# Mutations in a minibinder against T-box transcription factor TBX5-A-like

The binder covered a surface of the eumetazoan T-box transcription factor TBX5-A-like formed by a helix, a short strand, an arginine-bearing loop and the C-terminal segment. All structures and changes in binding described here were computed, not measured.

Target sequence: MPAAVNNITTTTSSAQNFALTVGYSSPLPHGQLVSEPLQVELENKELWEKFHDIGTEMIITKNGRRMFPVVRSNITGLSPKEEYIIGLDLVPADENRYKYHNTEWAITGKAENLIPSRVFIHPDSPGTGAQWMRQVVSFQKLKLTNNLNDQSGHVILNSMHKYRPRIHVIPAKEYNMFSMKKGTFYTFTFPETEFMAVTAYQNPRVSCWLY

Starting binder (94 residues): MKLIQIGKIKDKKLIKAVLKEMEEFAKKAEAKGFKLKYFEADDEGMYGLIDNNLVVIQRLSEDNAILMVDEKAPKEIIEDMLQIVKDAEKELKK

Each mutant was compared with its parent, the best design up to that point. All mutations refer to the binder.

## Y38L+L60M

With Y38L+L60M, the binder ranked far below the parent in predicted binding. Its loop residue Y38 had rested against target E43, N44, E46 and L47, and strand residue L60 against target Y201. The mutant could not be placed reliably, and this pair alone did not show which mutation was responsible.

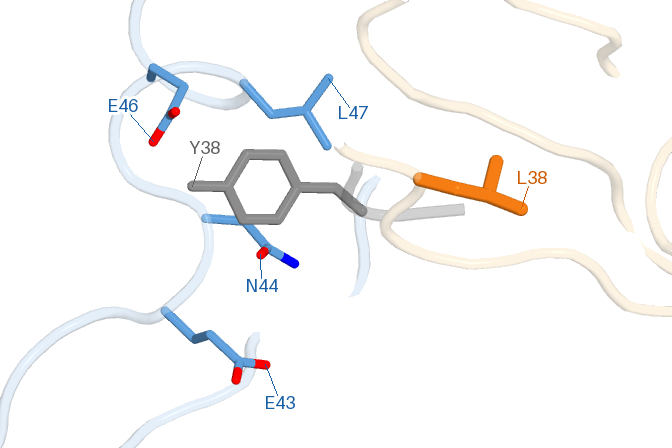
Y38L near target E43, N44, E46 and L47, with the old side chain gray, the new one orange and target residues blue. Only one of the repeated predictions is pictured each time, with dashes for its possible hydrogen bonds; a bond that most other predictions lack is treated as absent in the text.

## K2F

The predicted effect of K2F was about neutral. The binder's loop lysine had lain against target R205, whereas phenylalanine only grazed target W209. Neither side chain appeared to contribute much.

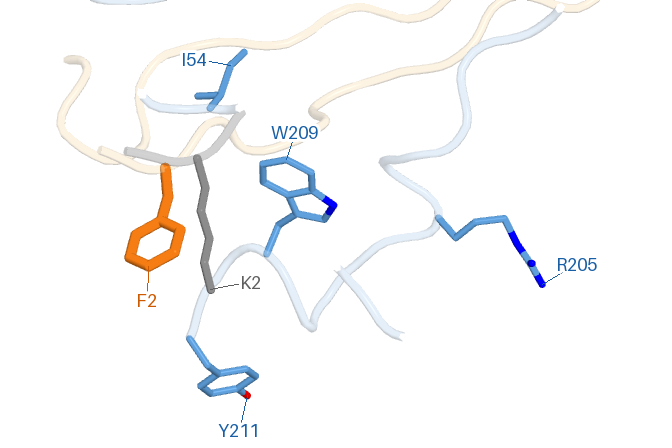
K2F with target I54, R205, W209 and Y211.

## K37A+E44K

K37A+E44K greatly weakened predicted affinity, and no reliable binding mode emerged. In the binder's loops, K37 had formed a salt bridge with target E46, and E44 with target R65. Alanine could not pair with the glutamate, and lysine may have been repelled by the arginine; the effects were not separated.

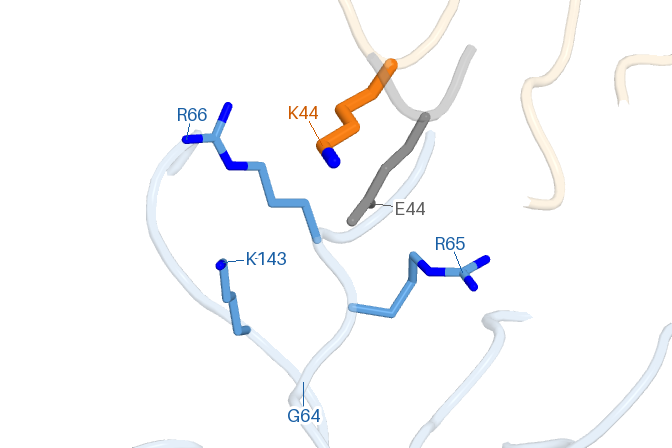
E44K with target G64, R65, R66 and K143.

## Y47W

Y47W left the modelled hold on the target much looser. On the binder's third strand, tyrosine had nestled against target L47, F68 and P69 and hydrogen-bonded to the backbone of target V70. Tryptophan met only target R66 and F68, suggesting that its larger ring, lacking a hydroxyl, fitted this site poorly.

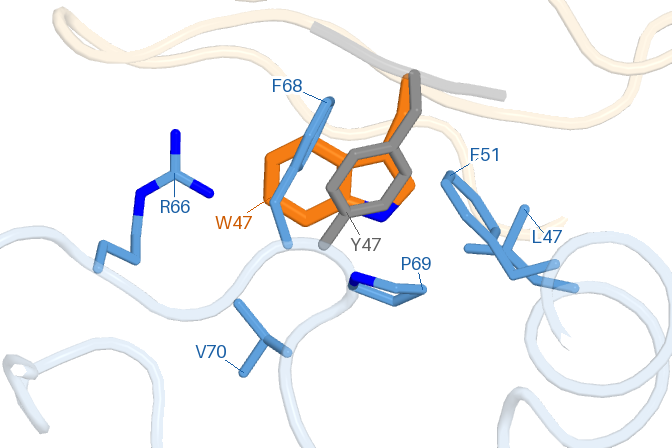
Y47W with target L47, F51, R66, F68, P69 and V70.

## G45Y

G45Y was a large predicted downgrade. The glycine, also on the third strand, had hydrogen-bonded through its backbone to target R66. The mutant had no dependable placement, probably because so close an approach left no room for a ring.

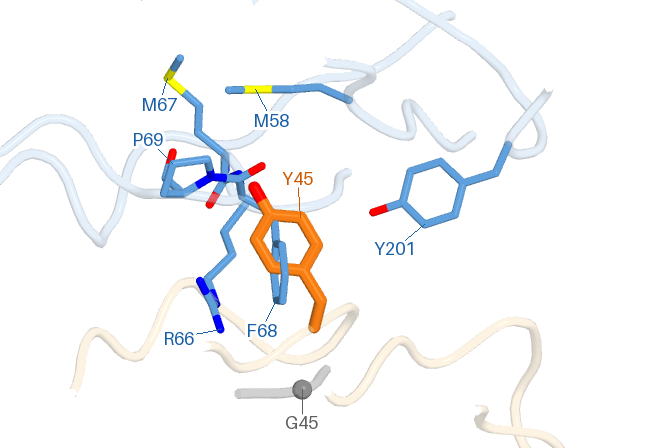
G45Y laid onto the parent's pose, with target M58, R66, M67, F68, P69 and Y201.

## L60M

With L60M alone, the binder ranked alongside the parent in predicted binding. Methionine leaned on target Y201 as leucine had. This tolerance implicated Y38L in the earlier double mutant, where leucine presumably could not replace the broad tyrosine ring.

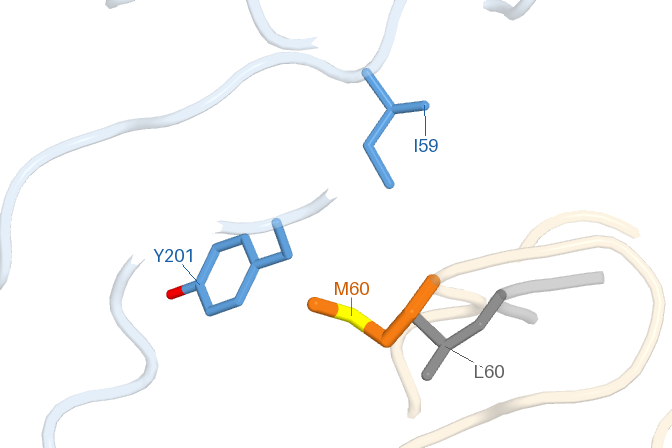
L60M with target I59 and Y201.

## L49P

The computed effect of L49P was strongly unfavorable. Leucine had reached from the binder's third strand to E46, L47 and K50 on the target helix. The mutant's position was uncertain; proline probably gave up that packing and, lacking a backbone NH, may also have disrupted the strand.

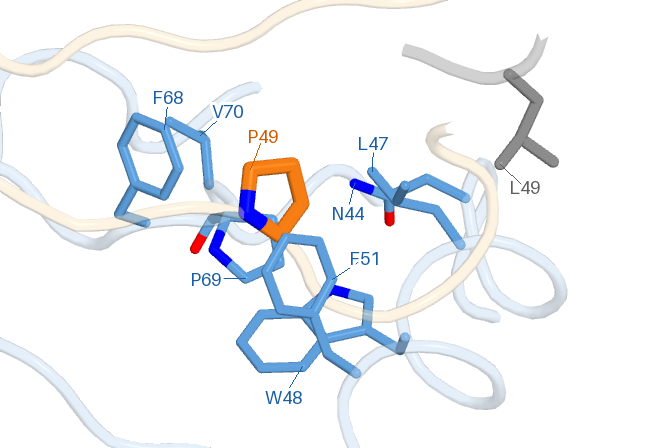
L49P laid onto the parent's pose, with target N44, L47, W48, F51, F68, P69 and V70.

## Q5N+L54Y

Q5N+L54Y sharply reduced predicted affinity and gave no well-defined complex. On the binder's first strand, Q5 had only brushed target residues 206–209, while L54 on its fourth strand had sat against target K50 and F51. Crowding by tyrosine was plausible, but neither mutation was tested alone.

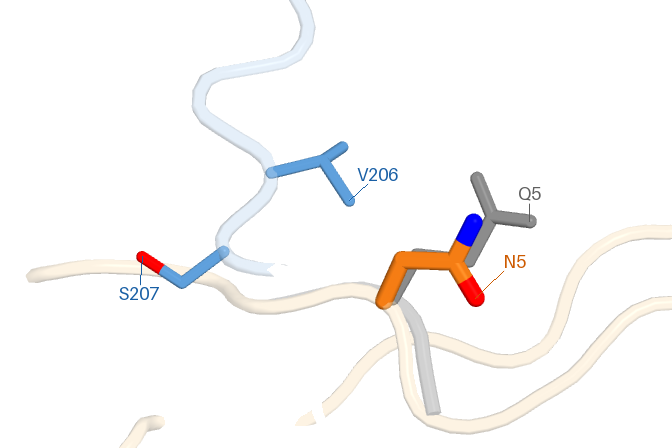
Q5N laid onto the parent's pose, with target V206 and S207.

## V56I

V56I tightened the predicted hold on the target. Valine, on the fourth strand, had touched target F68; isoleucine kept that contact and also reached target F51. Its extra methylene probably filled space between these rings while retaining the β-branching that suits a strand. Binder Q5 also settled against target W209, although contacts from binder M1 to target I54 and from binder K2 to target R205 lapsed. This mutant became the parent.

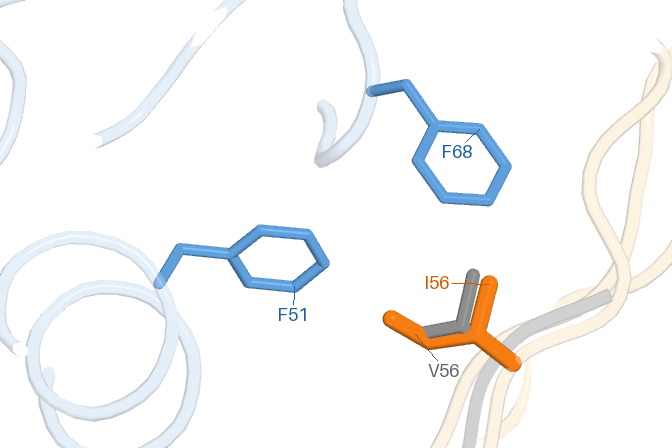
V56I with target F51 and F68.

## M1Y

M1Y was about neutral for predicted binding and was not kept. The terminal methionine had contacted target K50 and made a backbone hydrogen bond to target D53. Tyrosine lay against target K50 and I54 and hydrogen-bonded to the K50 backbone instead, apparently an even exchange.

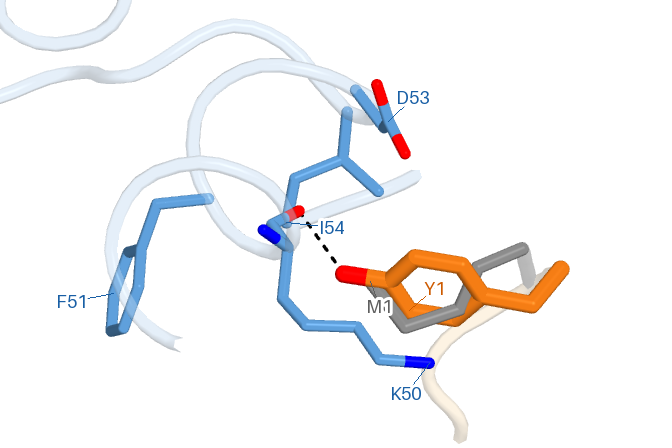
M1Y with target K50, F51, D53 and I54.

## L3F+K37D

With L3F+K37D, the binder fell far below the parent in predicted binding. Phenylalanine kept the first-strand contact with target I54, but aspartate lost the salt bridge to target E46. The binder shifted, and its Y38 left target E43 and E46. Repulsion between the acids could explain this, although the bulkier phenylalanine may have contributed.

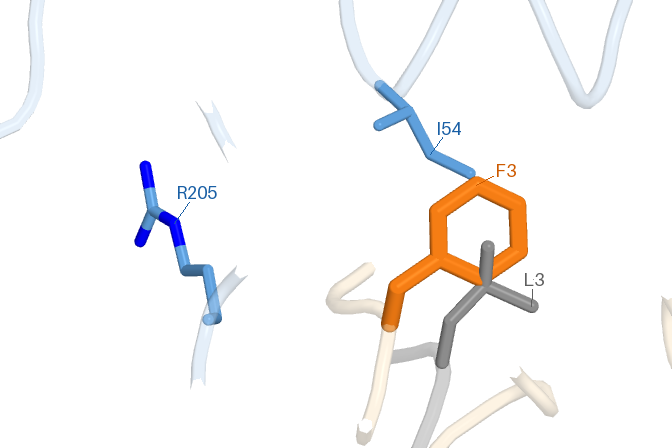
L3F with target I54 and R205.

## Q5G+Q58R

The predicted effect of Q5G+Q58R was favorable. Glycine gave up the glutamine's packing against target W209 and only skimmed target residues 209–211. Arginine, on the fourth strand, preserved the contacts with target F68 and Y201, including the hydrogen bond to Y201. These contacts did not explain the gain, and neither mutation could be credited alone. Both were carried forward.

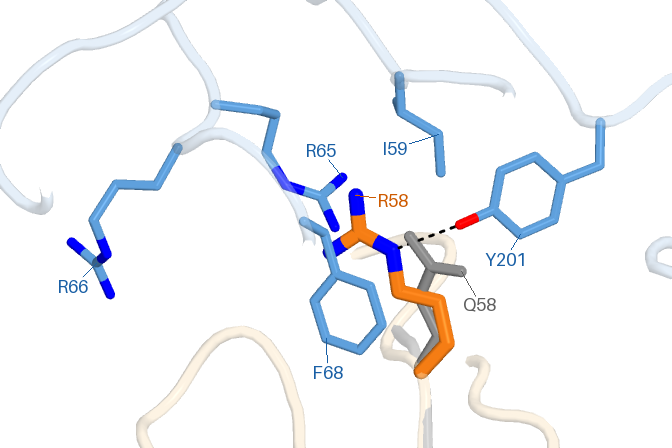
Q58R with target I59, R65, R66, F68 and Y201.

## L49D

L49D greatly weakened predicted affinity. Leucine had fitted against target L47 and K50, whereas aspartate made no lasting contact, and binder Y38 lost target E43, N44 and E46. A short, charged side chain probably suited this nonpolar patch poorly.

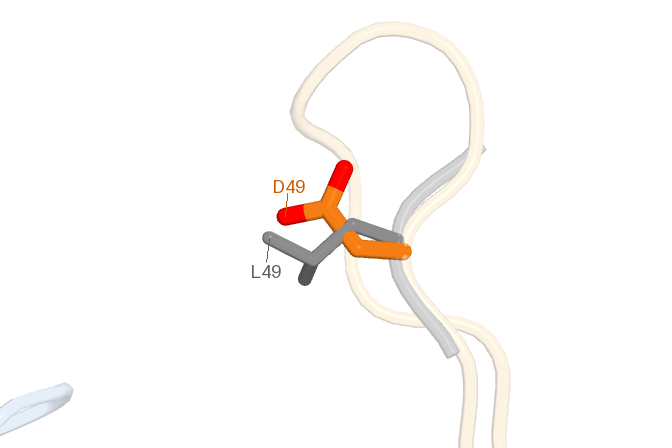
L49D, with the parent laid onto the mutant's pose and no target residue close enough to draw.

## L3V+I6R

L3V+I6R left the modelled hold much looser. On the first strand, residue 3 moved from target I54 to C208, and arginine met target W209 where isoleucine had had no stable partner. Binder M1 also lost target K50. The binder's N-terminus seemed to have slipped from the helix, though either mutation could have caused this.

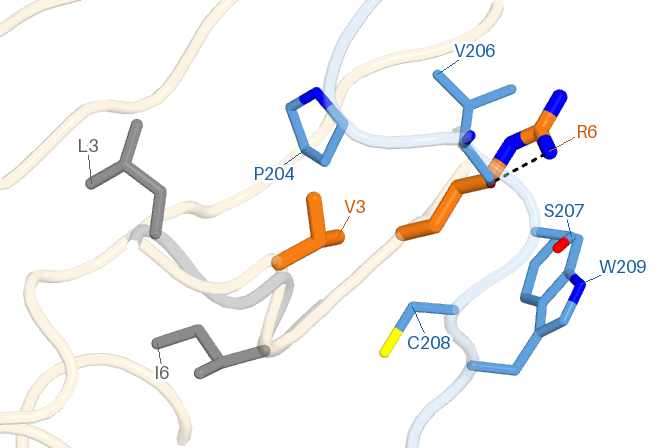
L3V+I6R, with the parent laid onto the mutant's pose, near target P204, V206, S207, C208 and W209.

## L49T

L49T was a large predicted downgrade. Threonine did not maintain leucine's contacts with target L47 and K50, and the backbone hydrogen bond from binder R59 to target R65 disappeared. Since threonine is uncharged and suits strands, lost nonpolar reach was the simplest explanation shared with proline and aspartate.

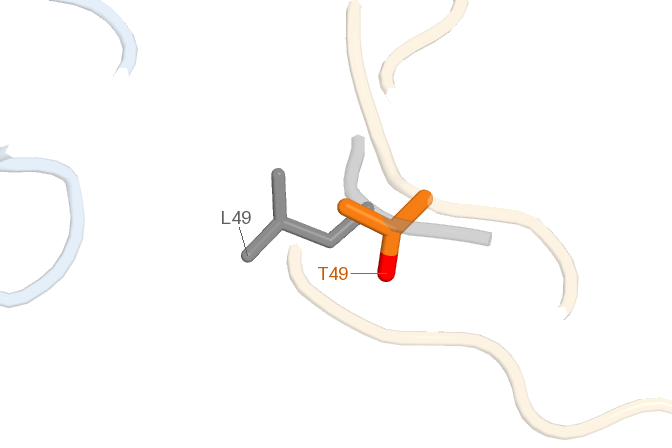
L49T, with the parent laid onto the mutant's pose and no target residue near enough to show.

## E44N

With E44N, the binder ranked above the parent in predicted binding. The loop glutamate had touched target R65 and R66 and formed a salt bridge with R65; asparagine stayed against R65 and hydrogen-bonded to it. Binder R58 also switched its hydrogen bond from target Y201 to the backbone of target E57. A negative charge thus seemed dispensable here, and the shorter amide may have fitted better. The mutation was retained.

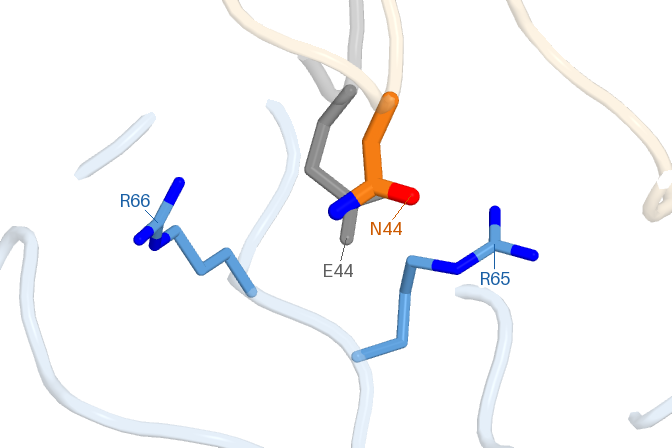
E44N with target R65 and R66.

## The final design and the target's preferences

The best design carried Q5G+E44N+V56I+Q58R. It ranked far above the starting binder in predicted binding, and its interface was modelled with confidence.

Final binder: MKLIGIGKIKDKKLIKAVLKEMEEFAKKAEAKGFKLKYFEADDNGMYGLIDNNLVIIRRLSEDNAILMVDEKAPKEIIEDMLQIVKDAEKELKK

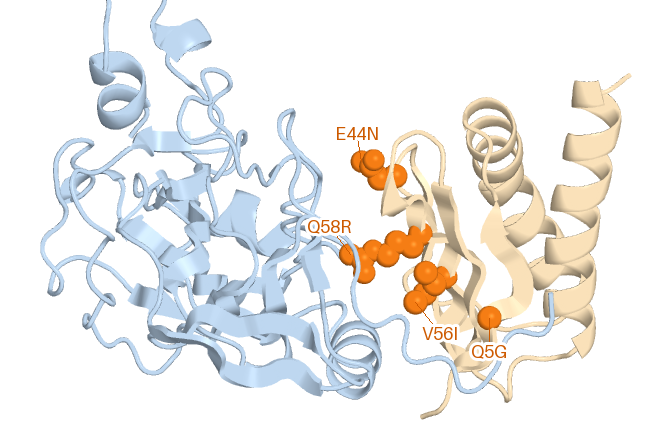
The final complex, with the target pale blue, the binder pale orange and side chains that differ from the start as orange spheres.

The predictions favored a closely fitted nonpolar center over target L47, F51 and F68. On the binder, this meant tyrosine at 47, able to hydrogen-bond to the target V70 backbone, leucine at 49 and isoleucine at 56, flanked by Y38 and L54. Glycine was preferred to tyrosine at binder position 45, next to target R66.

Around this center, the favored design paired binder K37 with target E46, binder D42 and D43 with target R66, and the neutral amide of binder N44 with target R65. Binder R58 lay against target F68 and Y201. The binder's first strand ran along the target's C-terminal segment, with backbone hydrogen bonds from L3 to target S207 and from G5 to target C208 and L210. Binder positions 1, 2 and 60 tolerated the substitutions tried.

The predictions argued against larger side chains at binder positions 45 and 47, and against proline or short polar residues at 49. On the weaker evidence of double mutants, they also discouraged shrinking Y38, enlarging L54, replacing L3, removing the positive charge at 37 or placing one at 44.